# Reshaping a minibinder against a FliG domain protein

The starting design was a 79-residue minibinder with three helices. Its target was a Rhodospirillales protein containing the C-terminal domain of the flagellar motor switch protein FliG.

Target sequence, possibly one domain of that protein: MKISVGRTEKGAISIAFGETKVELNMAETKTLLLELTKVLLPGAAAAKKPADRASVLVKKFRTANDVGIQKLLRVADHDDLVALLKFGENDTQLTGKIYGNMSEKSRKIFVEDLSYRFKDNISDDDLGAAVTRLAVTTRQLEDDGSLVYAES

Starting binder sequence: DKLTILEILLIILELLREFRDRSSFSDRFFDLRERQVRKAIRKLRSGEFSSRIEEEAREIIEEAIYFIIDFIKEILRNQ

The two are predicted to dock like this:
Amino acid sequence: MKISVGRTEKGAISIAFGETKVELNMAETKTLLLELTKVLLPGAAAAKKPADRASVLVKKFRTANDVGIQKLLRVADHDDLVALLKFGENDTQLTGKIYGNMSEKSRKIFVEDLSYRFKDNISDDDLGAAVTRLAVTTRQLEDDGSLVYAES
Amino acid sequence: DKLTILEILLIILELLREFRDRSSFSDRFFDLRERQVRKAIRKLRSGEFSSRIEEEAREIIEEAIYFIIDFIKEILRNQ
Repeated sequence: MKISVGRTEKGAISIAFGETKVELNMAETKTLLLELTKVLLPGAAAAKKPADRASVLVKKFRTANDVGIQKLLRVADHDDLVALLKFGENDTQLTGKIYGNMSEKSRKIFVEDLSYRFKDNISDDDLGAAVTRLAVTTRQLEDDGSLVYAES
Repeated sequence: DKLTILEILLIILELLREFRDRSSFSDRFFDLRERQVRKAIRKLRSGEFSSRIEEEAREIIEEAIYFIIDFIKEILRNQ
């Protein structure tokens, strides 16, 4: 059976299964993707909490090469990095790796932003969005060989 | 018949392209995510299958799903 995905004239998502077409709005598309994930990746079927996804990145960054971290600091969005640093603020291996690859001036800016932007805690939505964008950037740097992790 | 990892990646690629066309914001992250999905497809088609290539593809699928979900959340929040 041929399966294809496209846009309708109105811009909705259209999925064709042979001659049968289904139009989905954004919420329905999200639901479809989650249901497919449950079947194909059973261990991932439950939505992972943003903290669990962030912990994966933190563990990687602890062992990253310094040049790779310096590139990450240049290309990643500042606010996403602040969010991850807030999440991992008590992880001295993470903070040491990240801050050790900054100038003193840059470090002071990040510390100030941590105090003002996330005075209590980071919300799950903000952490999740930051991790999602960081994952895109991180994979790009891994793919071009700039960011490399130590063997554990 | 279950969908293969390759068939799932092809669906995700089309959804990324469709969502990008509806966005007025920076396409930088869509461009990068599309490239990463296309790279996974290319590896699977090359016939050099390994458990590592398959696991990497599963990781990219999970990442792309969260990417699409967060994009949808952003659009709904800004409505």

The binder's first helix lay against target Leu33 and Leu40 and reached a strand bearing Arg7. The second covered target Val136, while the third ran past target Lys30, Thr37 and Thr132 and formed salt bridges with target Lys48, Asp125 and Arg139.

All structures and effects described here are a structural model's predictions, plausible but unverified by experiment. Each design was made from the best design so far, and replacements were carried forward only where stated.

## R35K and I69N

Benchmarked against the starting design, the R35K/I69N variant ranked about equally for predicted binding. Binder position 35 only grazed target Gln140 with either side chain. In the third helix, Asn69 gave up isoleucine's contact with target Leu34 but hydrogen-bonded to target Lys30, perhaps an even trade.

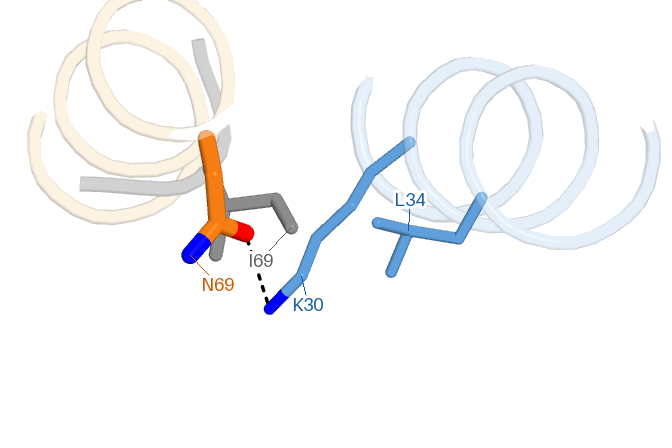
I69N beside target Lys30 and Leu34, with the old side chain gray, the new one orange and target residues blue. Each close-up shows one of several predicted models, with close polar atoms joined by dashes; only those that persist from model to model count as bonds in the text.

## D21P and R22K

For the D21P/R22K variant, modelled binding persisted essentially unchanged. In the binder's first helix, Asp21 had paired with target Arg7, and Arg22 had touched target Gly11 and Met26. The pose shifted and neither new residue kept a lasting contact, suggesting that these interactions were dispensable.

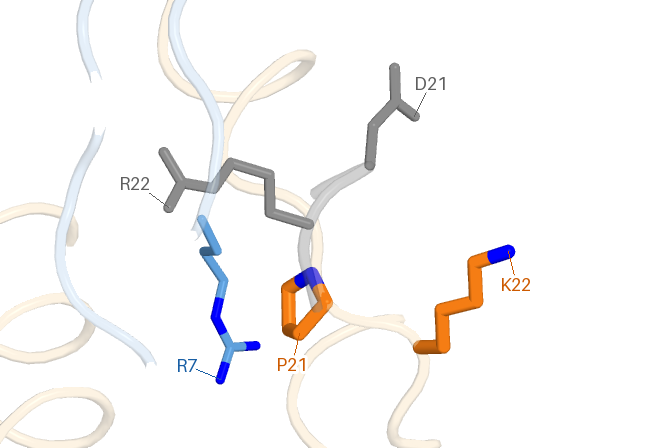
D21P and R22K near target Arg7, with the old binder laid onto the new pose.

## Q36S

Introducing Q36S was predicted to lower binding sharply. From the second helix, binder Gln36 had hydrogen-bonded to the backbone of target Val136 and rested against target Arg139. Serine was probably too short to do the same, although the variant could not be placed reliably on the target.

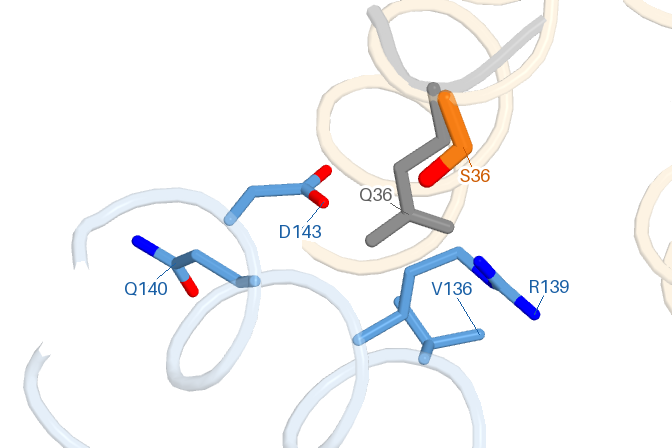
Q36S laid onto the earlier pose, near target Val136 and Arg139.

## E62D and D70Y

As a result of E62D and D70Y, computed affinity decreased greatly, and no dependable pose emerged. In the third helix, binder Glu62 had paired with target Lys48, and binder Asp70 had hydrogen-bonded to target Thr132. The shorter acid, the bulky ring or both could have been responsible.

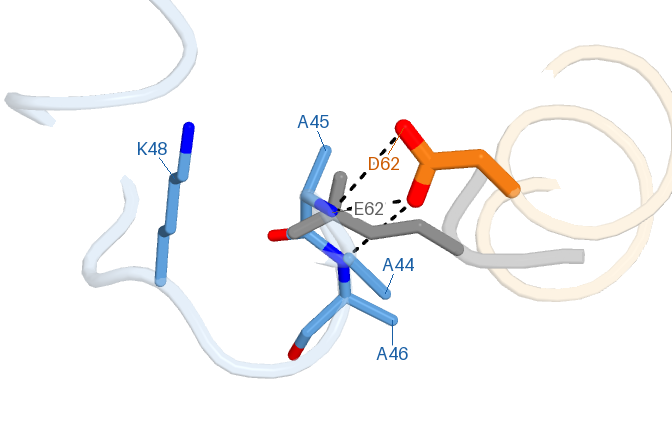
E62D near target Ala45 and Lys48.

## I8F

Compared with the best design so far, the I8F variant ranked about equally for predicted binding. Both side chains touched target Leu40 from the first helix, so the larger ring apparently added little to an existing hydrophobic contact.

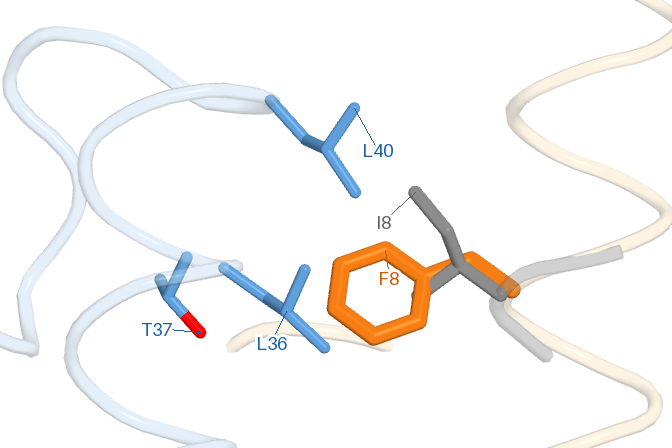
I8F beside target Leu36, Thr37 and Leu40.

## E18N and L32E

For the E18N/L32E variant, binding was expected to stay much the same. Binder Asn18 kept a backbone hydrogen bond to target Arg7 but lost glutamate's salt bridge. Binder Glu32 still lay against target Val136 and Gln140, bringing a like charge near target Asp143. A new salt bridge from binder Arg35 to that aspartate may have offset these costs.

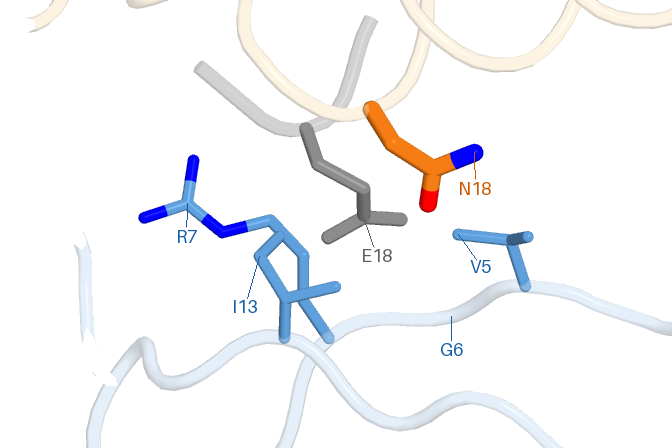
E18N near target Gly6, Arg7 and Ile13.

## F29Y

Introducing F29Y raised predicted binding, and the replacement was carried forward. The second-helix ring stayed against target Arg133 and Val136, while its new hydroxyl hydrogen-bonded to target Asp77. Adding a polar bond while preserving the ring's packing plausibly explained the gain, even though binder Glu18 lost its salt bridge to target Arg7.

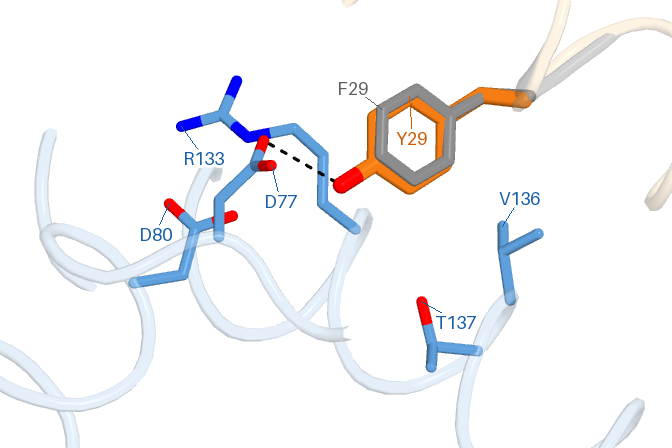
F29Y near target Asp77, Arg133 and Val136, with the old binder laid onto the new pose.

## E18D

With E18D, modelled affinity held. In this pose binder Glu18 merely brushed target Val5, and aspartate made no persistent contact. There was seemingly little to lose by shortening it.

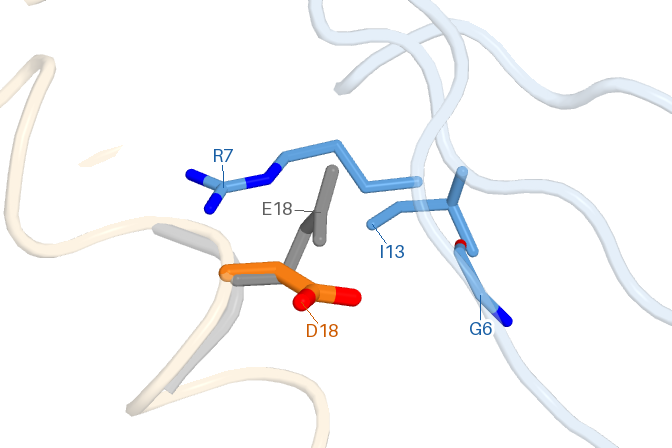
E18D near target Arg7 and Ile13, with the old binder laid onto the new pose.

## Y66E

Benchmarked against the best design so far, the Y66E variant ranked lower for predicted binding. In the third helix, binder Tyr66 had leaned on target Arg53 and hydrogen-bonded to the backbone of target Ala46 and Lys48. Glutamate formed a salt bridge with that arginine, which apparently could not repay the loss of the ring and its hydrogen bonds.

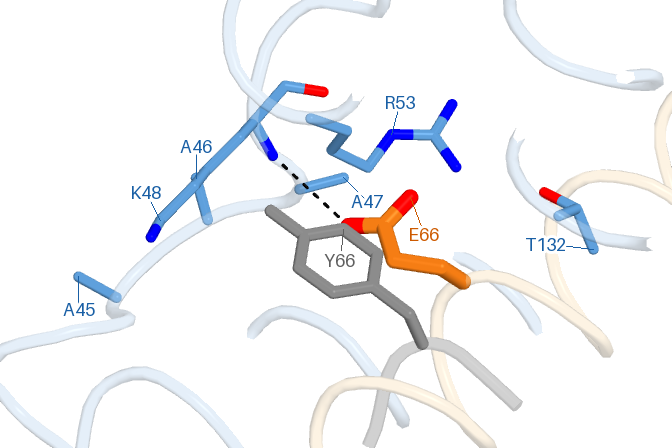
Y66E among target Ala46, Lys48 and Arg53.

## I69T and D70S

For the I69T/D70S variant, computed binding deteriorated severely, leaving the pose uncertain. Binder Ile69 had touched target Leu33, and binder Asp70 had bonded to target Thr132. Disturbing both neighbours together may have loosened the third helix, but neither replacement was tested alone.

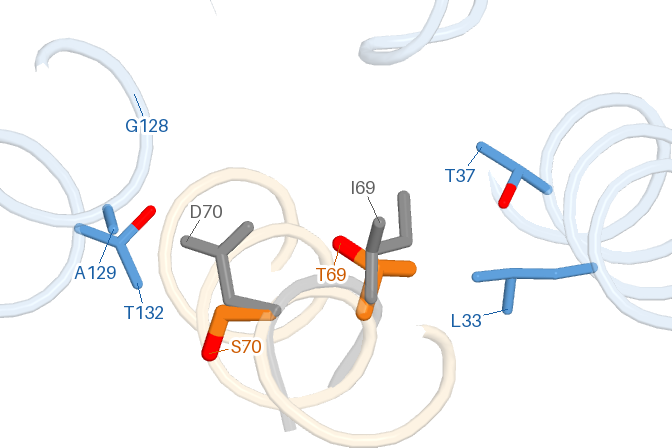
I69T and D70S laid onto the earlier pose, near target Leu33 and Thr132.

## R33D

Introducing R33D lowered predicted binding greatly and gave no trustworthy pose. Binder Arg33, in the second helix, had sat close to the like charge of target Arg139, so an acid might have seemed suitable. However, its long side chain also covered target Val136, which a short, charged aspartate probably could not do.

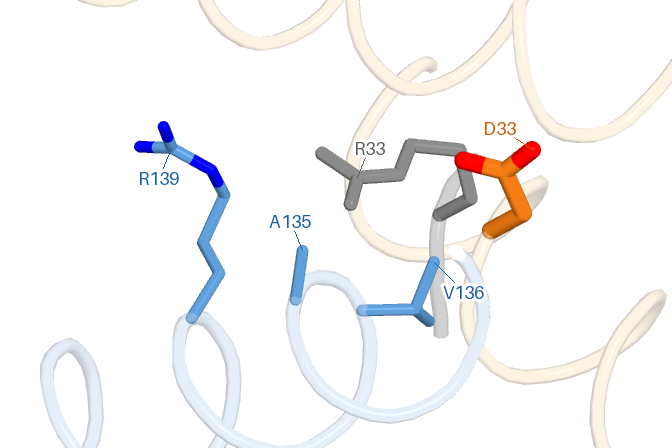
R33D near target Ala135, Val136 and Arg139.

## E7L and D70S

As a result of E7L and D70S, modelled affinity increased, and both were kept. In the first helix, binder Glu7 had lacked a stable partner, whereas leucine reached a hydrophobic patch of target Ile3, Phe17 and Leu36. Binder Ser70 gave up the bond to target Thr132. The pose shifted, bringing binder Phe25 against target Ala129 and Thr132 and breaking binder Tyr29's bond to target Asp77. Leucine's packing offered an attractive explanation, but its contribution was not isolated.

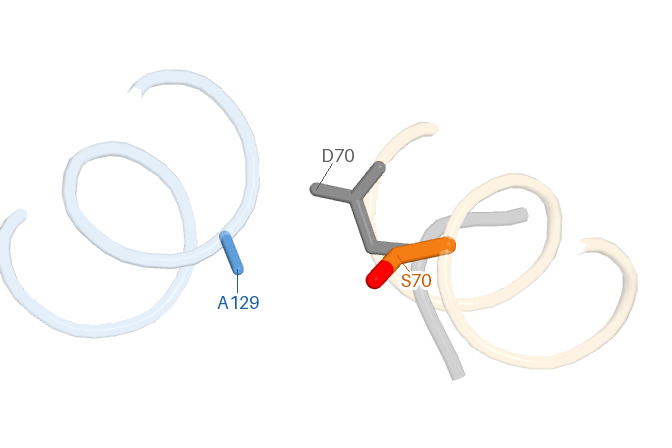
D70S near target Ala129, with the old binder laid onto the new pose.

## I11L

Against the best design so far, the I11L variant ranked about equally for computed binding. The first-helix leucine retained target Leu32 and Leu33 as neighbours and added target Val5 and Ile15. The contacts did not explain why this wider reach brought no gain.

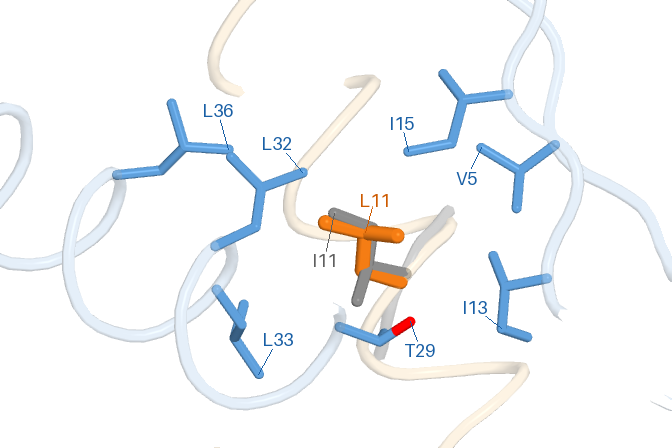
I11L among target Val5, Ile15, Leu32 and Leu33.

## I72E

For the I72E variant, predicted binding improved, and the replacement was retained. Binder Ile72, in the third helix, had rested against target Lys30. Glutamate kept that contact and added a salt bridge, probably suiting both the lysine's hydrocarbon stem and its charged tip. Binder Tyr29 also regained its bond to target Asp77.

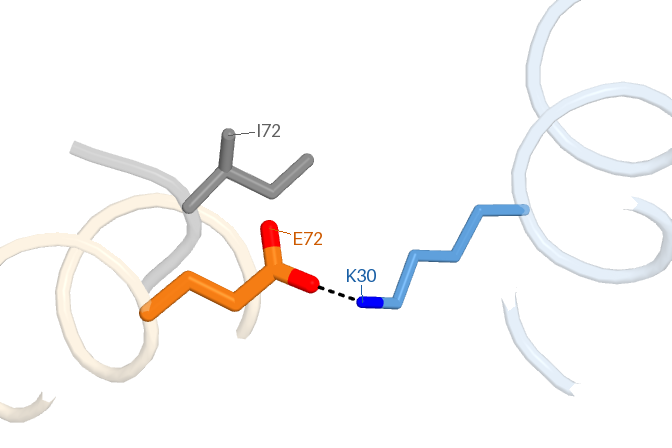
I72E beside target Lys30.

## I65V

Introducing I65V left modelled binding essentially intact. The smaller third-helix side chain traded contact with target Thr37 for target Leu33 and Ala45, apparently a balanced exchange.

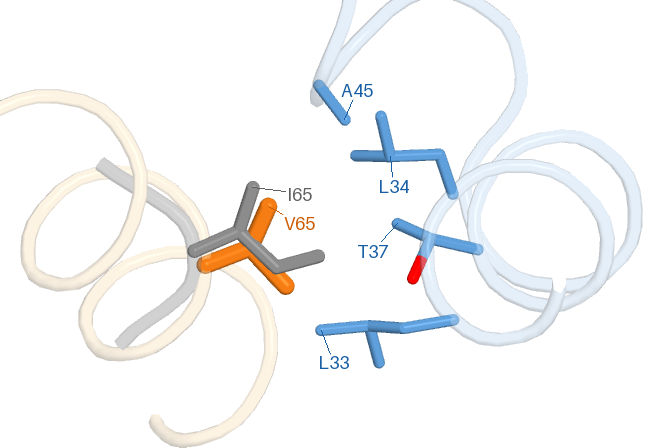
I65V near target Leu33, Thr37 and Ala45.

## Y29D and R33M

As a result of Y29D and R33M, predicted affinity fell steeply. Binder Met33 still touched target Val136, but binder Asp29 lost tyrosine's contacts with target Asp77 and Val136. Binder Gln36 also lost its hydrogen bond to the target backbone. Removing the ring was a plausible cause, though the paired replacements could not be separated.

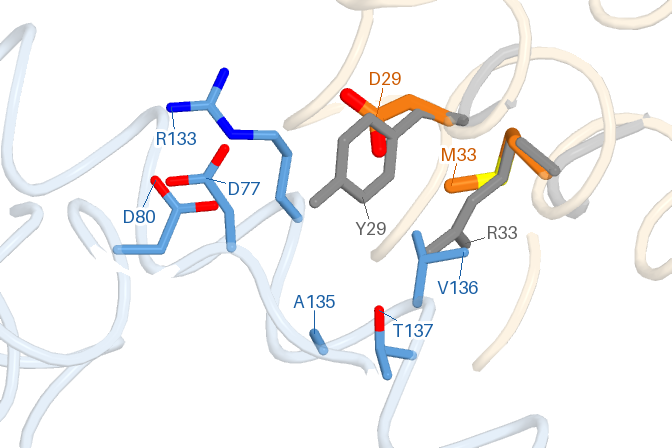
Y29D and R33M near target Asp77, Arg133 and Val136.

## E74D and R77Q

Benchmarked against the best design so far, the E74D/R77Q variant ranked about equally for computed binding. In the third helix, Gln77 lost arginine's salt bridge to target Asp125, while Asp74 formed one with target Lys30 that glutamate had lacked. The changes may have cancelled out.

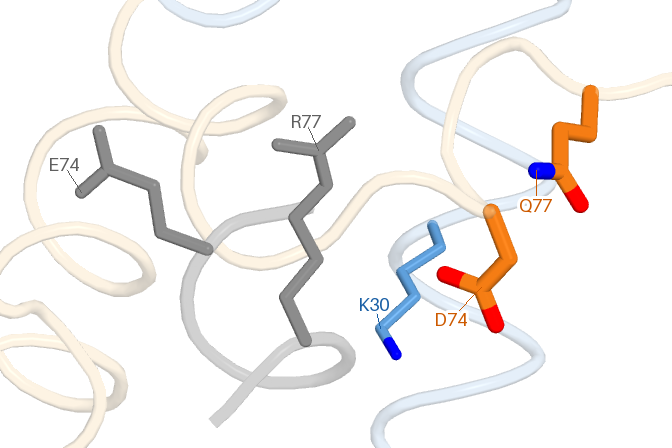
E74D and R77Q with target Lys30, the old binder laid onto the new pose.

## I12S and I65V

For the I12S/I65V variant, predicted binding improved, and both replacements were kept. In the first helix, Ser12 largely withdrew from target Leu33, which isoleucine had touched. Binder Val65 met target Leu34 as well as Thr37, and binder Glu14 gained a backbone hydrogen bond to target Arg7. Because I65V alone had been neutral, the gain appeared to require I12S, by itself or with the valine. A smaller residue may have let the helices settle differently.

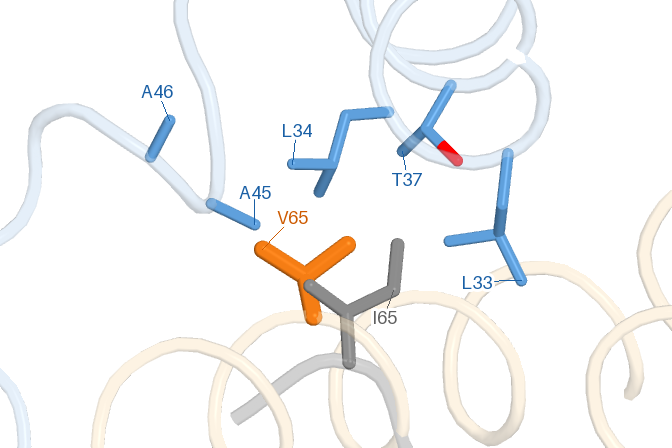
I65V near target Leu33, Leu34 and Thr37.

## E18D in a new setting

Introducing E18D this time lowered predicted binding greatly. Binder Glu18 now formed a salt bridge with target Arg7 and touched target Met26, and aspartate kept only the latter contact. Binder Arg17 and Arg22 also came near the like charges of target Arg7 and Lys30, respectively. Since shorter residues had been tolerated earlier, glutamate's reach seemed to matter specifically in this arrangement.

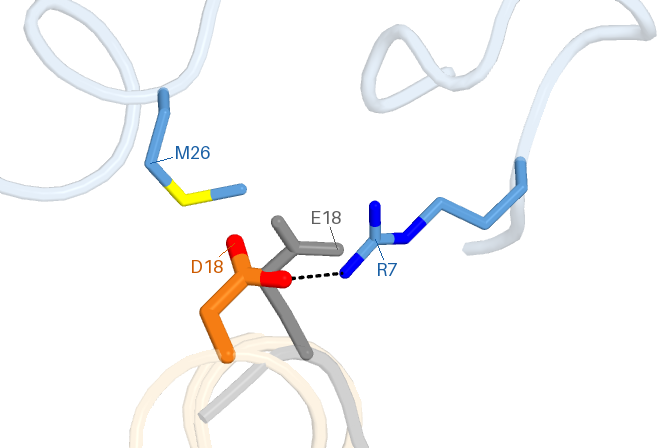
E18D near target Arg7 and Met26.

## The final design

The best design overall carried E7L, I12S, F29Y, I65V, D70S and I72E. It ranked far above the start for predicted binding, and its interface was modelled with confidence.

Final binder sequence: DKLTILLILLISLELLREFRDRSSFSDRYFDLRERQVRKAIRKLRSGEFSSRIEEEAREIIEEAVYFIISFEKEILRNQ

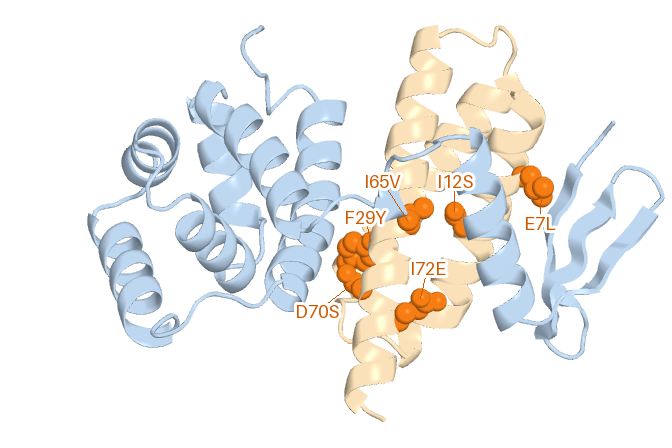
The final complex, with the target pale blue, the binder pale orange and side chains that differ from the start as orange spheres.

## What the predictions favored

Along the binder's first helix, the predictions favored hydrophobic residues at positions 7, 8, 11 and 15, facing the surface around target Phe17, Leu33 and Leu36. A small serine suited binder position 12 alongside Val65, and the final pose called for glutamate at position 18 to reach target Arg7.

In the second helix, they favored tyrosine at 29, a long side chain such as arginine at 33 and glutamine at 36, all gathered around target Val136. In the third, they favored tyrosine at 66 against target Arg53 and glutamate at 72 opposite target Lys30.

The binder changes to avoid were acids at positions 33 and 66, serine at 36, aspartate at 18 in the final setting, and the pairs Y29D/R33M, E62D/D70Y and I69T/D70S. Charge pairing looked most useful where it preserved the packing and hydrogen bonds already in place.